The target is the ubiquitin Mut7-C domain-containing protein from Desulfovibrionaceae.

Target sequence: MSSVIHLRAFMDLADTFRKKNWSNPKEVEVQGEITGLELLALLGLPEEMVEVIFVNGKAFTPPLAVLTGGDRVALAPPGVPGPYRVLLGFKKMEG

Starting nanobody, numbered sequentially along the chain: EVQLVESGGGVVQPGGSLRLSCAASGFTVSDYLMSWVRQAPGKGPEWVSSILKNNAAKLYADSVKGRFTISRDNSKNTLYLQMNSLRPEDTALYYCARDSEGGYFGAYDVSSQGTLVTVSS

Predicted complex (target, then binder):
């Protein structure tokens, strides 16, 4: 039995889902683990459209996100306000 | 030469089933994100389903979820679409496509010519 990710899109990405005639949340069928980048490829979303992937409430950049069935996943575009913006630009801390 | 050739279309009654096949040559199908797309008479193309390389994940249009299953058989280098509980609105030309490397949104670099599926009593 395959398992599913429950995927939500926020802000401008919700408009993108609407234009694709996708429900929000949308179910994604997975077998094992996929990365955030693999998820974006499956969704047909350019990497620059998604700054943050939330996995069960924890924030990751797409390359660092790891997703598996049962996860609650949310996608956020660039410009999301809040303290995690500092953290995300911030794990790299480039001058 | 890179090529995709599909088969399995035909006429079926509502509630029926069909299995579409899409055989690839010139590349290994398991290395790519692959998609099925359909185009109903008088309408633009509609994405139906995609499968990640190595079968890691699958995604379906809401209109077909629960009724259609995408899969592939790597030993035969072939992509499949199993269509169950078919409805008249599923009538369309169905074709398969390979997503381009590099991830440009919606860019298919190889597609098949299409096979007609007609759902009618």
């Amino acid at each position: 039995m395959s398992s599913v990710i429950h995927l939500r899109a926020f802000m401008d990405l919700a408009d993108t889902f609407r234009k694709k005639n996708w429900s929000n949340p949308k179910e994604v069928e997975v077998q094992g683990e996929i990365t955030g980048l693999e998820l974006l490829a499956l969704l047909g979303l350019p990497e620059e459209m998604v700054e943050v992937i939330f996995v069960n409430g924890k924030a990751f950049t797409p390359p660092l996100a790891v997703l598996t069935g049962g996860d609650r996943v949310a996608l956020a575009p660039p410009g999301v306000p809040g303290p995690y913006r500092v953290l995300l630009g911030f794990k790299k801390m480039e001058g | 030469e890179v090529q995709l050739v599909e088969s399995g279309g035909g006429v079926v009654q509502p509630g029926g089933s069909l299995r579409l096949s899409c055989a690839a040559s010139g590349f290994t199908v398991s290395d790519y994100l692959m998609s099925w797309v359909r185009q109903a008479p008088g309408k633009g193309p509609e994405w139906v389903s995609s499968i990640l390389k190595n079968n890691a994940a699958k995604l379906y249009a809401d209109s077909v979820k629960g009724r259609f299953t995408i899969s592939r058989d790597n030993s035969k280098n072939t992509l499949y679409l199993q269509m169950n509980s078919l409805r008249p609105e599923d009538t369309a030309l169905y074709y398969c496509a390979r997503d381009s490397e590099g991830g440009y949104f919606g860019a298919y670099d190889v597609s098949s010519q299409g096979t007609l599926v007609t759902v009618s009593s």

All structures here are computer models, and every effect on binding is predicted from them rather than measured.

## Trial 1: A57Y+L59V

A57Y+L59V is predicted to bind far worse than the starting design, which remains the incumbent. Binder Ala57 rests against target Val30 and Ile34, while binder Leu59 sits among target Trp22, Lys26, Val28, Leu42 and Leu43. The variant has no reliable pose. Tyrosine may crowd the first site while valine underfills the second.

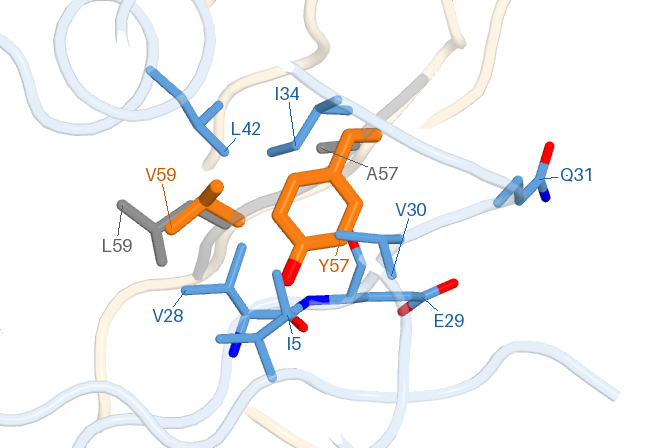
A57Y+L59V laid onto the incumbent's pose, with old side chains gray, new ones orange, and target residues including Val28, Val30 and Ile34 blue. Throughout, dashed lines are the polar contacts of just the one model drawn; the text goes by what most predictions agree on, which may be fewer bonds.

## Trial 2: L33E+K58T

The predicted effect of L33E+K58T is strongly negative. In the incumbent, Leu33 of CDR1 touches target Ala41, and binder Lys58 lies against target Glu29, their backbones hydrogen bonded. The model cannot place the variant confidently. Glutamate puts charge at a nonpolar contact, and threonine removes a positive charge beside an acid; either could be costly.

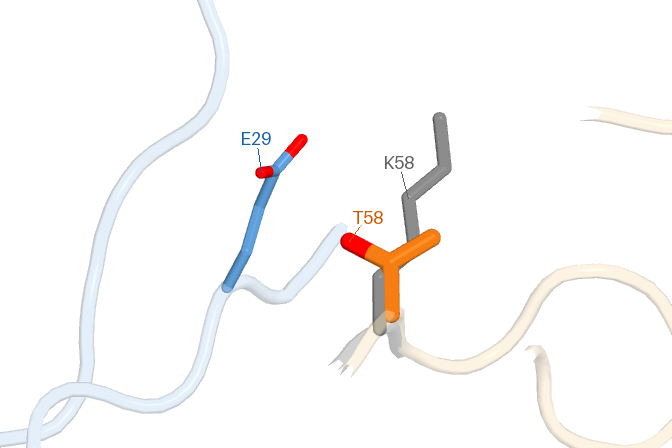
K58T overlaid on the incumbent's pose beside target Glu29.

## Trial 3: L33K+L59F

L33K+L59F is predicted to diminish binding sharply. No dependable complex emerges, so only the old contacts offer clues. Lysine may suit target Ala41 poorly, and a rigid phenyl ring may not fit where binder Leu59 nestles between the target's strand and helix.

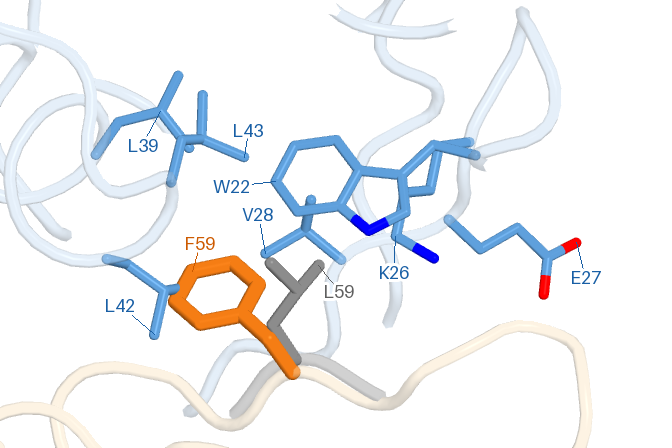
L59F on the incumbent's pose, among target Trp22, Val28, Leu42 and Leu43.

## Trial 4: K58I+F105W

With K58I+F105W, the nanobody is much less likely to bind, by the model. Its CDR3 residue Phe105 normally meets target Lys20, Gly44 and Pro46, and the variant's placement is uncertain. Tryptophan could be too bulky there, while isoleucine gives up any attraction between binder Lys58 and target Glu29.

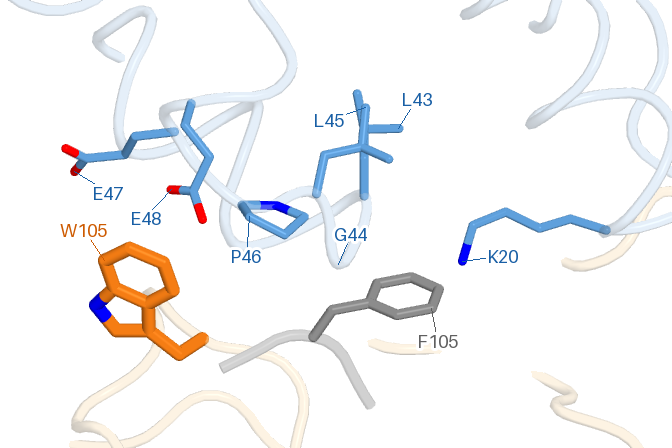
F105W superimposed on the incumbent's pose near target Lys20, Gly44 and Pro46.

## Trial 5: L33V+F105Y

L33V+F105Y is predicted to be very harmful. Binder Val33 still reaches target Ala41, but the pose shifts and binder Tyr105 keeps none of phenylalanine's steady contacts. The added hydroxyl may be hard to accommodate, although the shorter valine could also contribute to the shift.

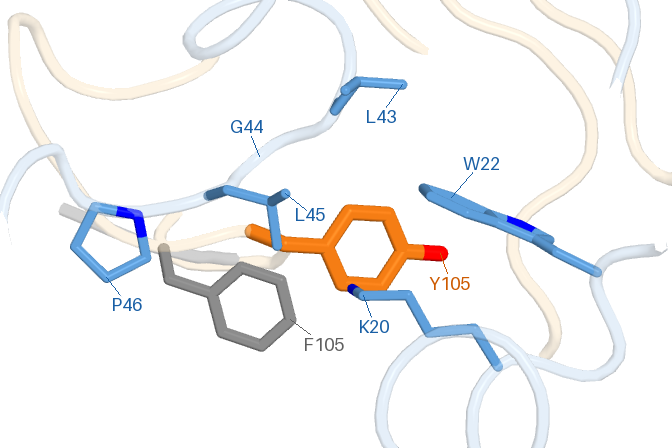
F105Y with target Lys20, Trp22, Gly44 and Pro46.

## Trial 6: K58N+L59R

K58N+L59R is predicted to bind much worse. The model finds no convincing arrangement. Arginine would bring charge into the largely hydrophobic patch around target Val28, Leu42 and Leu43, a plausible penalty that cannot be separated from the loss of binder Lys58.

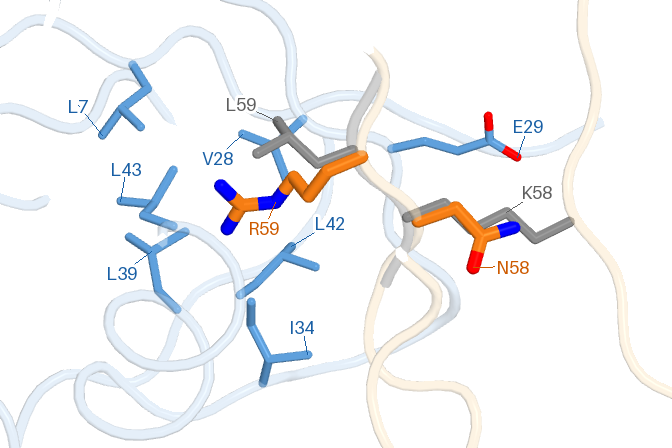
K58N+L59R laid onto the incumbent's pose by target Val28, Glu29, Leu42 and Leu43.

## Trial 7: L52E+A56W

For L52E+A56W, both in CDR2, the predicted effect is heavily negative. Binder Leu52 leans on Glu38 and Leu42 of the target helix, and binder Ala56 shares a backbone hydrogen bond with target Gln31. Without a trustworthy new pose, repulsion from target Glu38 and crowding by tryptophan remain guesses.

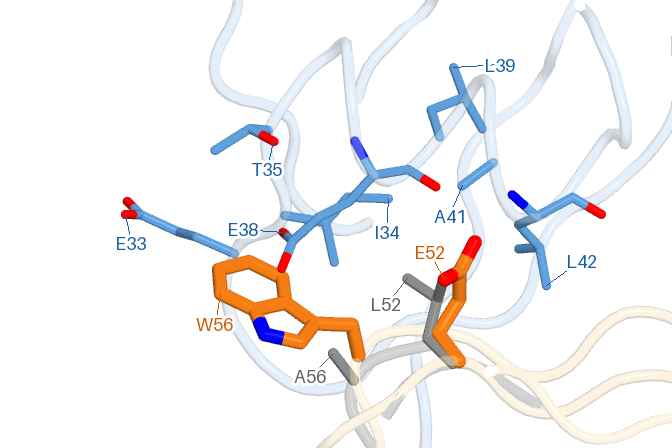
L52E+A56W on the incumbent's pose, with target Ile34, Glu38 and Leu42.

## Trial 8: A56W+A57W

A56W+A57W is predicted to diminish binding greatly. The binder's two alanines lie close to target Val30, Gln31 and Ile34, and their replacement leaves the complex unresolved. Two indole rings probably keep the backbones from approaching closely enough to pair.

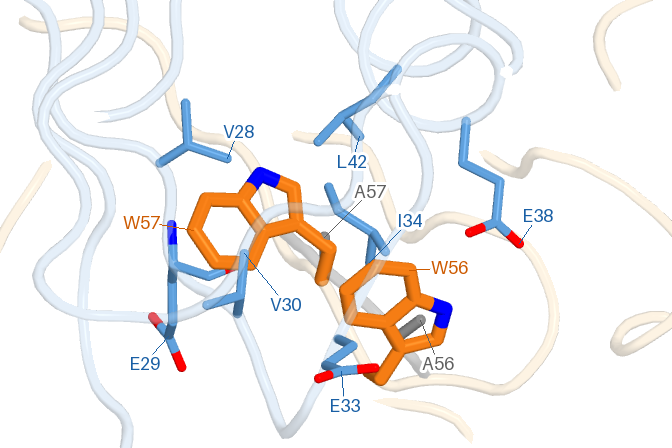
A56W+A57W overlaid on the incumbent's pose near target Val30, Ile34 and Glu38.

## Trial 9: L33R+A56T

By the model, L33R+A56T makes binding far less likely. The variant cannot be positioned reliably. Arginine is long and charged for a contact with target Ala41, and branched threonine might disturb the backbone bond to target Gln31.

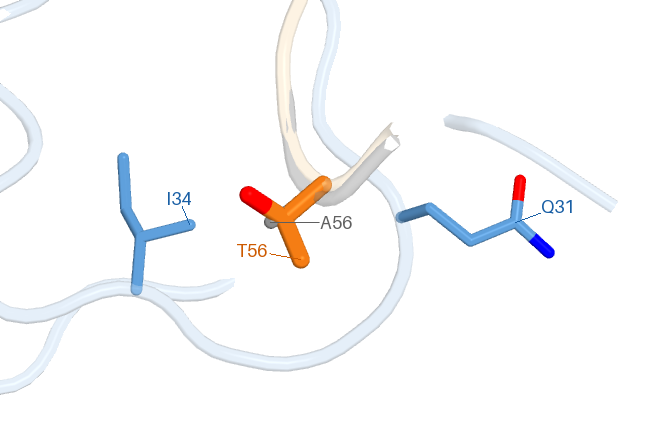
A56T with target Gln31 and Ile34.

## Trial 10: A56L+G102S

A56L+G102S is predicted to boost binding, and this variant becomes the incumbent. Binder Leu56 preserves the backbone bond to target Gln31, while binder position 102 has no lasting target contact as either glycine or serine. Leucine offers more nonpolar surface, but the unchanged contacts do not explain the gain.

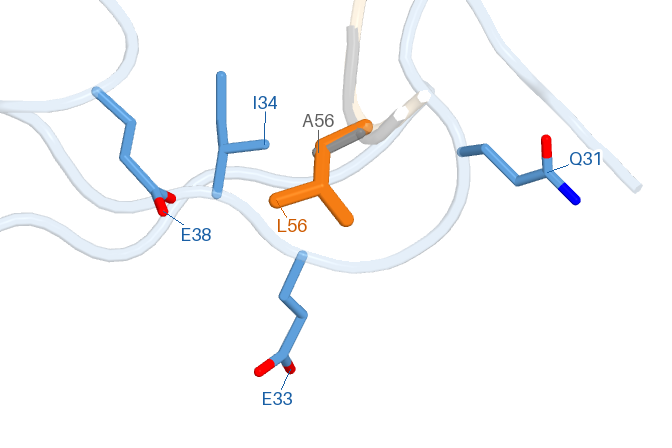
A56L beside target Gln31, Glu33, Ile34 and Glu38.

## Trial 11: L59Y+F105E

L59Y+F105E is predicted to bind far worse than the new incumbent. No credible pose results. Tyrosine may be too large and polar for the patch that binder Leu59 fills. Binder Phe105 only grazes target Gly44 in this incumbent, but a charge there could still be unfavorable.

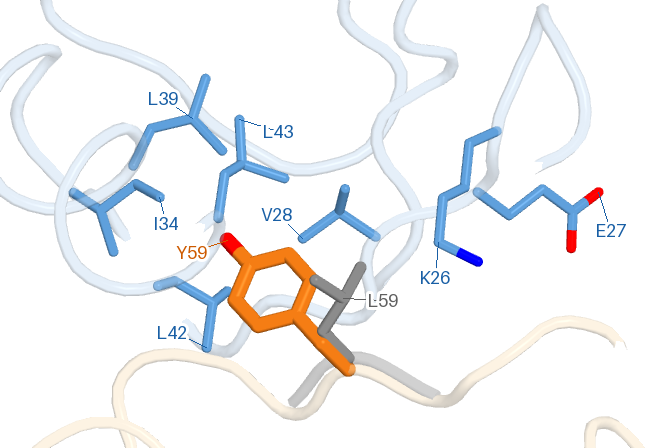
L59Y placed on the incumbent's pose among target Lys26, Val28, Leu42 and Leu43.

## Trial 12: S30D+D31Y+L33Q

The predicted effect of S30D+D31Y+L33Q is positive, and all three CDR1 edits are carried forward. Where binder Leu33 simply touched target Ala41 and Leu42, Gln33 hydrogen bonds to both backbones and still rests on Leu42. A neutral amide plausibly suits exposed carbonyls near the helix end, though its contribution is not isolated.

Binder positions 30 and 31 make no steady contact before or after. Elsewhere, binder Phe105 gains contact with target Lys20, and binder Lys65 stops packing against target Glu27.

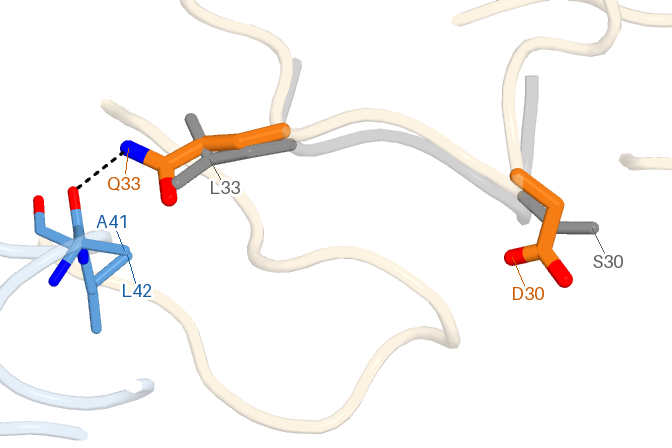
S30D+L33Q with target Ala41 and Leu42.

## Trial 13: K58N+Y104M+F105L

K58N+Y104M+F105L is predicted to be severely harmful. In the incumbent, Tyr104 brushes target Gly44 and Pro46, and binder Phe105 lies against target Lys20 and Gly44. The variant's pose is uncertain. Removing both rings may loosen CDR3, while asparagine shortens and neutralizes the side chain next to target Glu29.

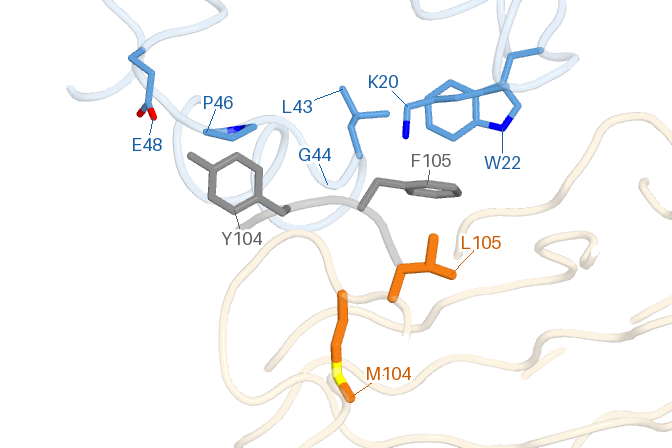
Y104M+F105L on the incumbent's pose near target Lys20, Gly44, Pro46 and Glu48.

## Trial 14: L52I+G103M+F105N

The model makes L52I+G103M+F105N much less likely to bind. Binder Ile52 retains the contacts with target Glu38 and Leu42. Binder Met103 reaches target Ala41, whereas glycine skimmed the target's Gly44 to Pro46 loop. Binder Asn105 makes no steady contact, and packing is also lost between binder Ala57 and target Val30, and binder Asp62 and target Ser23. The methionine contact apparently cannot offset these losses.

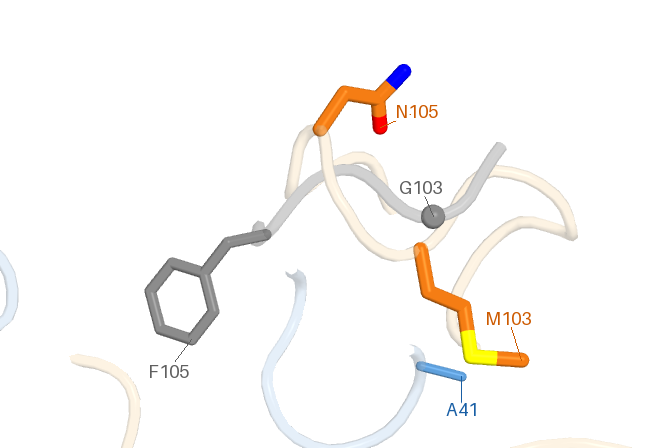
G103M+F105N with target Ala41, the old binder laid onto the new pose.

## Trial 15: D30S+N55G

D30S+N55G is predicted to be helpful and gives the next incumbent. Binder position 30, serine again, still has no steady contact, and binder Gly55 only brushes target Gln31, as asparagine did. Next door, binder Asn54 gains a hydrogen bond to target Glu38, while binder Ala57 loses touch with target Val30. Glycine's flexibility may let the CDR2 turn settle differently.

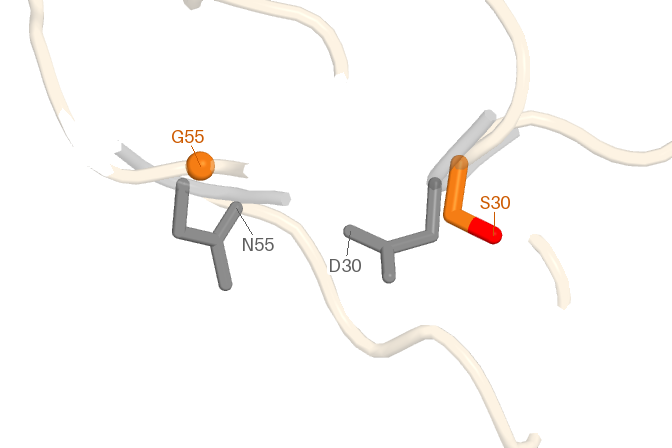
D30S+N55G, with no target residue near enough to be drawn.

## Trial 16: G55V+F105H

G55V+F105H is predicted to bind worse. The incumbent's Phe105 contacts target Lys20, Trp22 and Gly44 and forms a backbone bond with Gly44; histidine merely grazes the first two. Binder Val55 loses the faint contact with target Gln31 and may stiffen the turn. Binder Gln33 also loses its packing against target Leu42, and binder Gly103 its backbone bond to target Leu45.

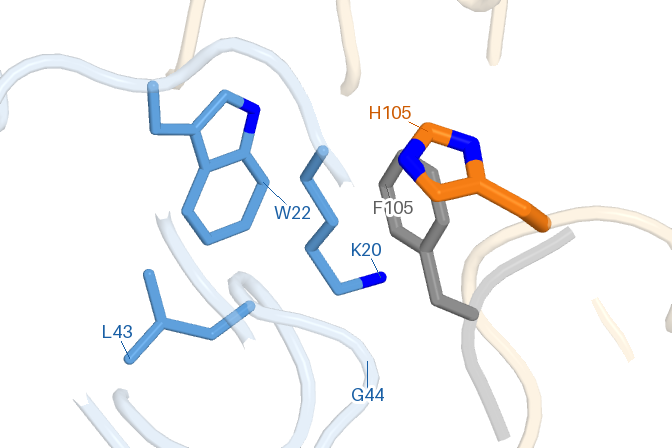
F105H with target Lys20, Trp22, Leu43 and Gly44.

## Trial 17: L52N+G55N

L52N+G55N has a strongly negative predicted effect. Binder Asn52 hardly reaches target Leu42, whereas leucine covered both it and Glu38. Binder position 55 stays in marginal contact with target Gln31. Since earlier incumbents carried Asn55, lost packing at 52 seems the likelier main cause, though the reversion may add to it.

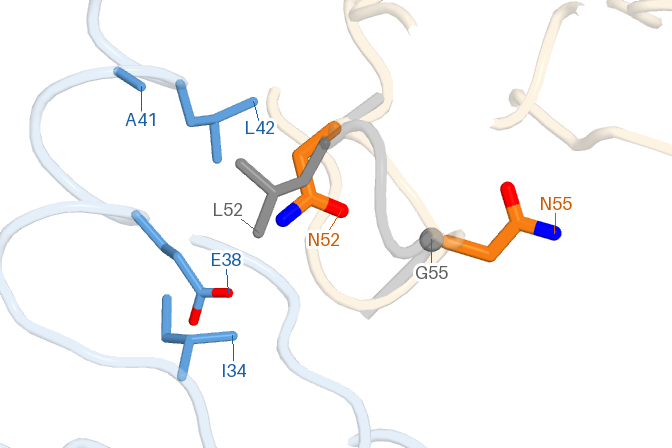
L52N+G55N with target Ile34, Glu38, Ala41 and Leu42.

## The best design and what the target wants

The trial 15 variant is best overall and is predicted to bind far better than the start, from which it differs by D31Y+L33Q+N55G+A56L+G102S.

Final sequence: EVQLVESGGGVVQPGGSLRLSCAASGFTVSYYQMSWVRQAPGKGPEWVSSILKNGLAKLYADSVKGRFTISRDNSKNTLYLQMNSLRPEDTALYYCARDSESGYFGAYDVSSQGTLVTVSS

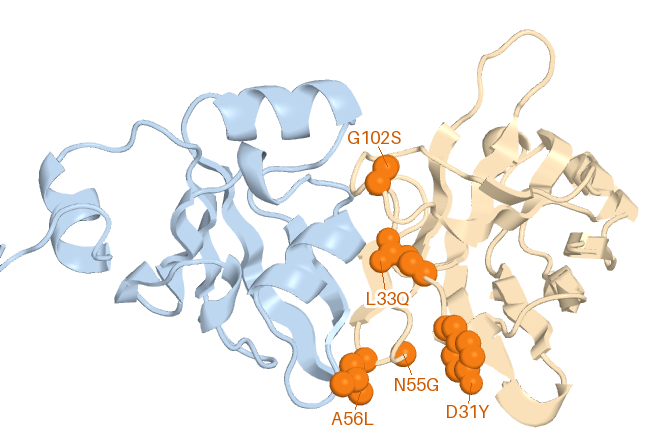
The final complex, with the target pale blue, the binder pale orange, and side chains that differ from the start as orange spheres.

The predictions favor a binder that runs alongside the target's strand, with the backbones of its Leu56, Lys58 and Tyr60 bonding to target Gln31, Glu29 and Lys26, respectively. Binder Asp62 and Lys65 add salt bridges to target Lys26 and Glu27. Nonpolar packing comes from binder leucines at 52 and 59 against the target helix, binder Leu56 and a small Ala57 against target Ile34, and binder Trp47 against target Trp22.

Around this core, the favored binder has a neutral glutamine at 33 for the helix backbone, and glycine at 55 beside the Asn54 that bonds to target Glu38. In CDR3, Gly103 and Phe105 pair with the backbone of target Leu45 and Gly44, with the phenyl ring retained for packing. Binder Tyr104 engages target Pro46 and Glu48.

The predictions disfavor variants with charge at binder position 33, polar residues at 52, large rings at 56 or 57, or any tested replacement of Lys58, Leu59 or Phe105. Because every trial combines edits, these preferences for single positions remain inferences.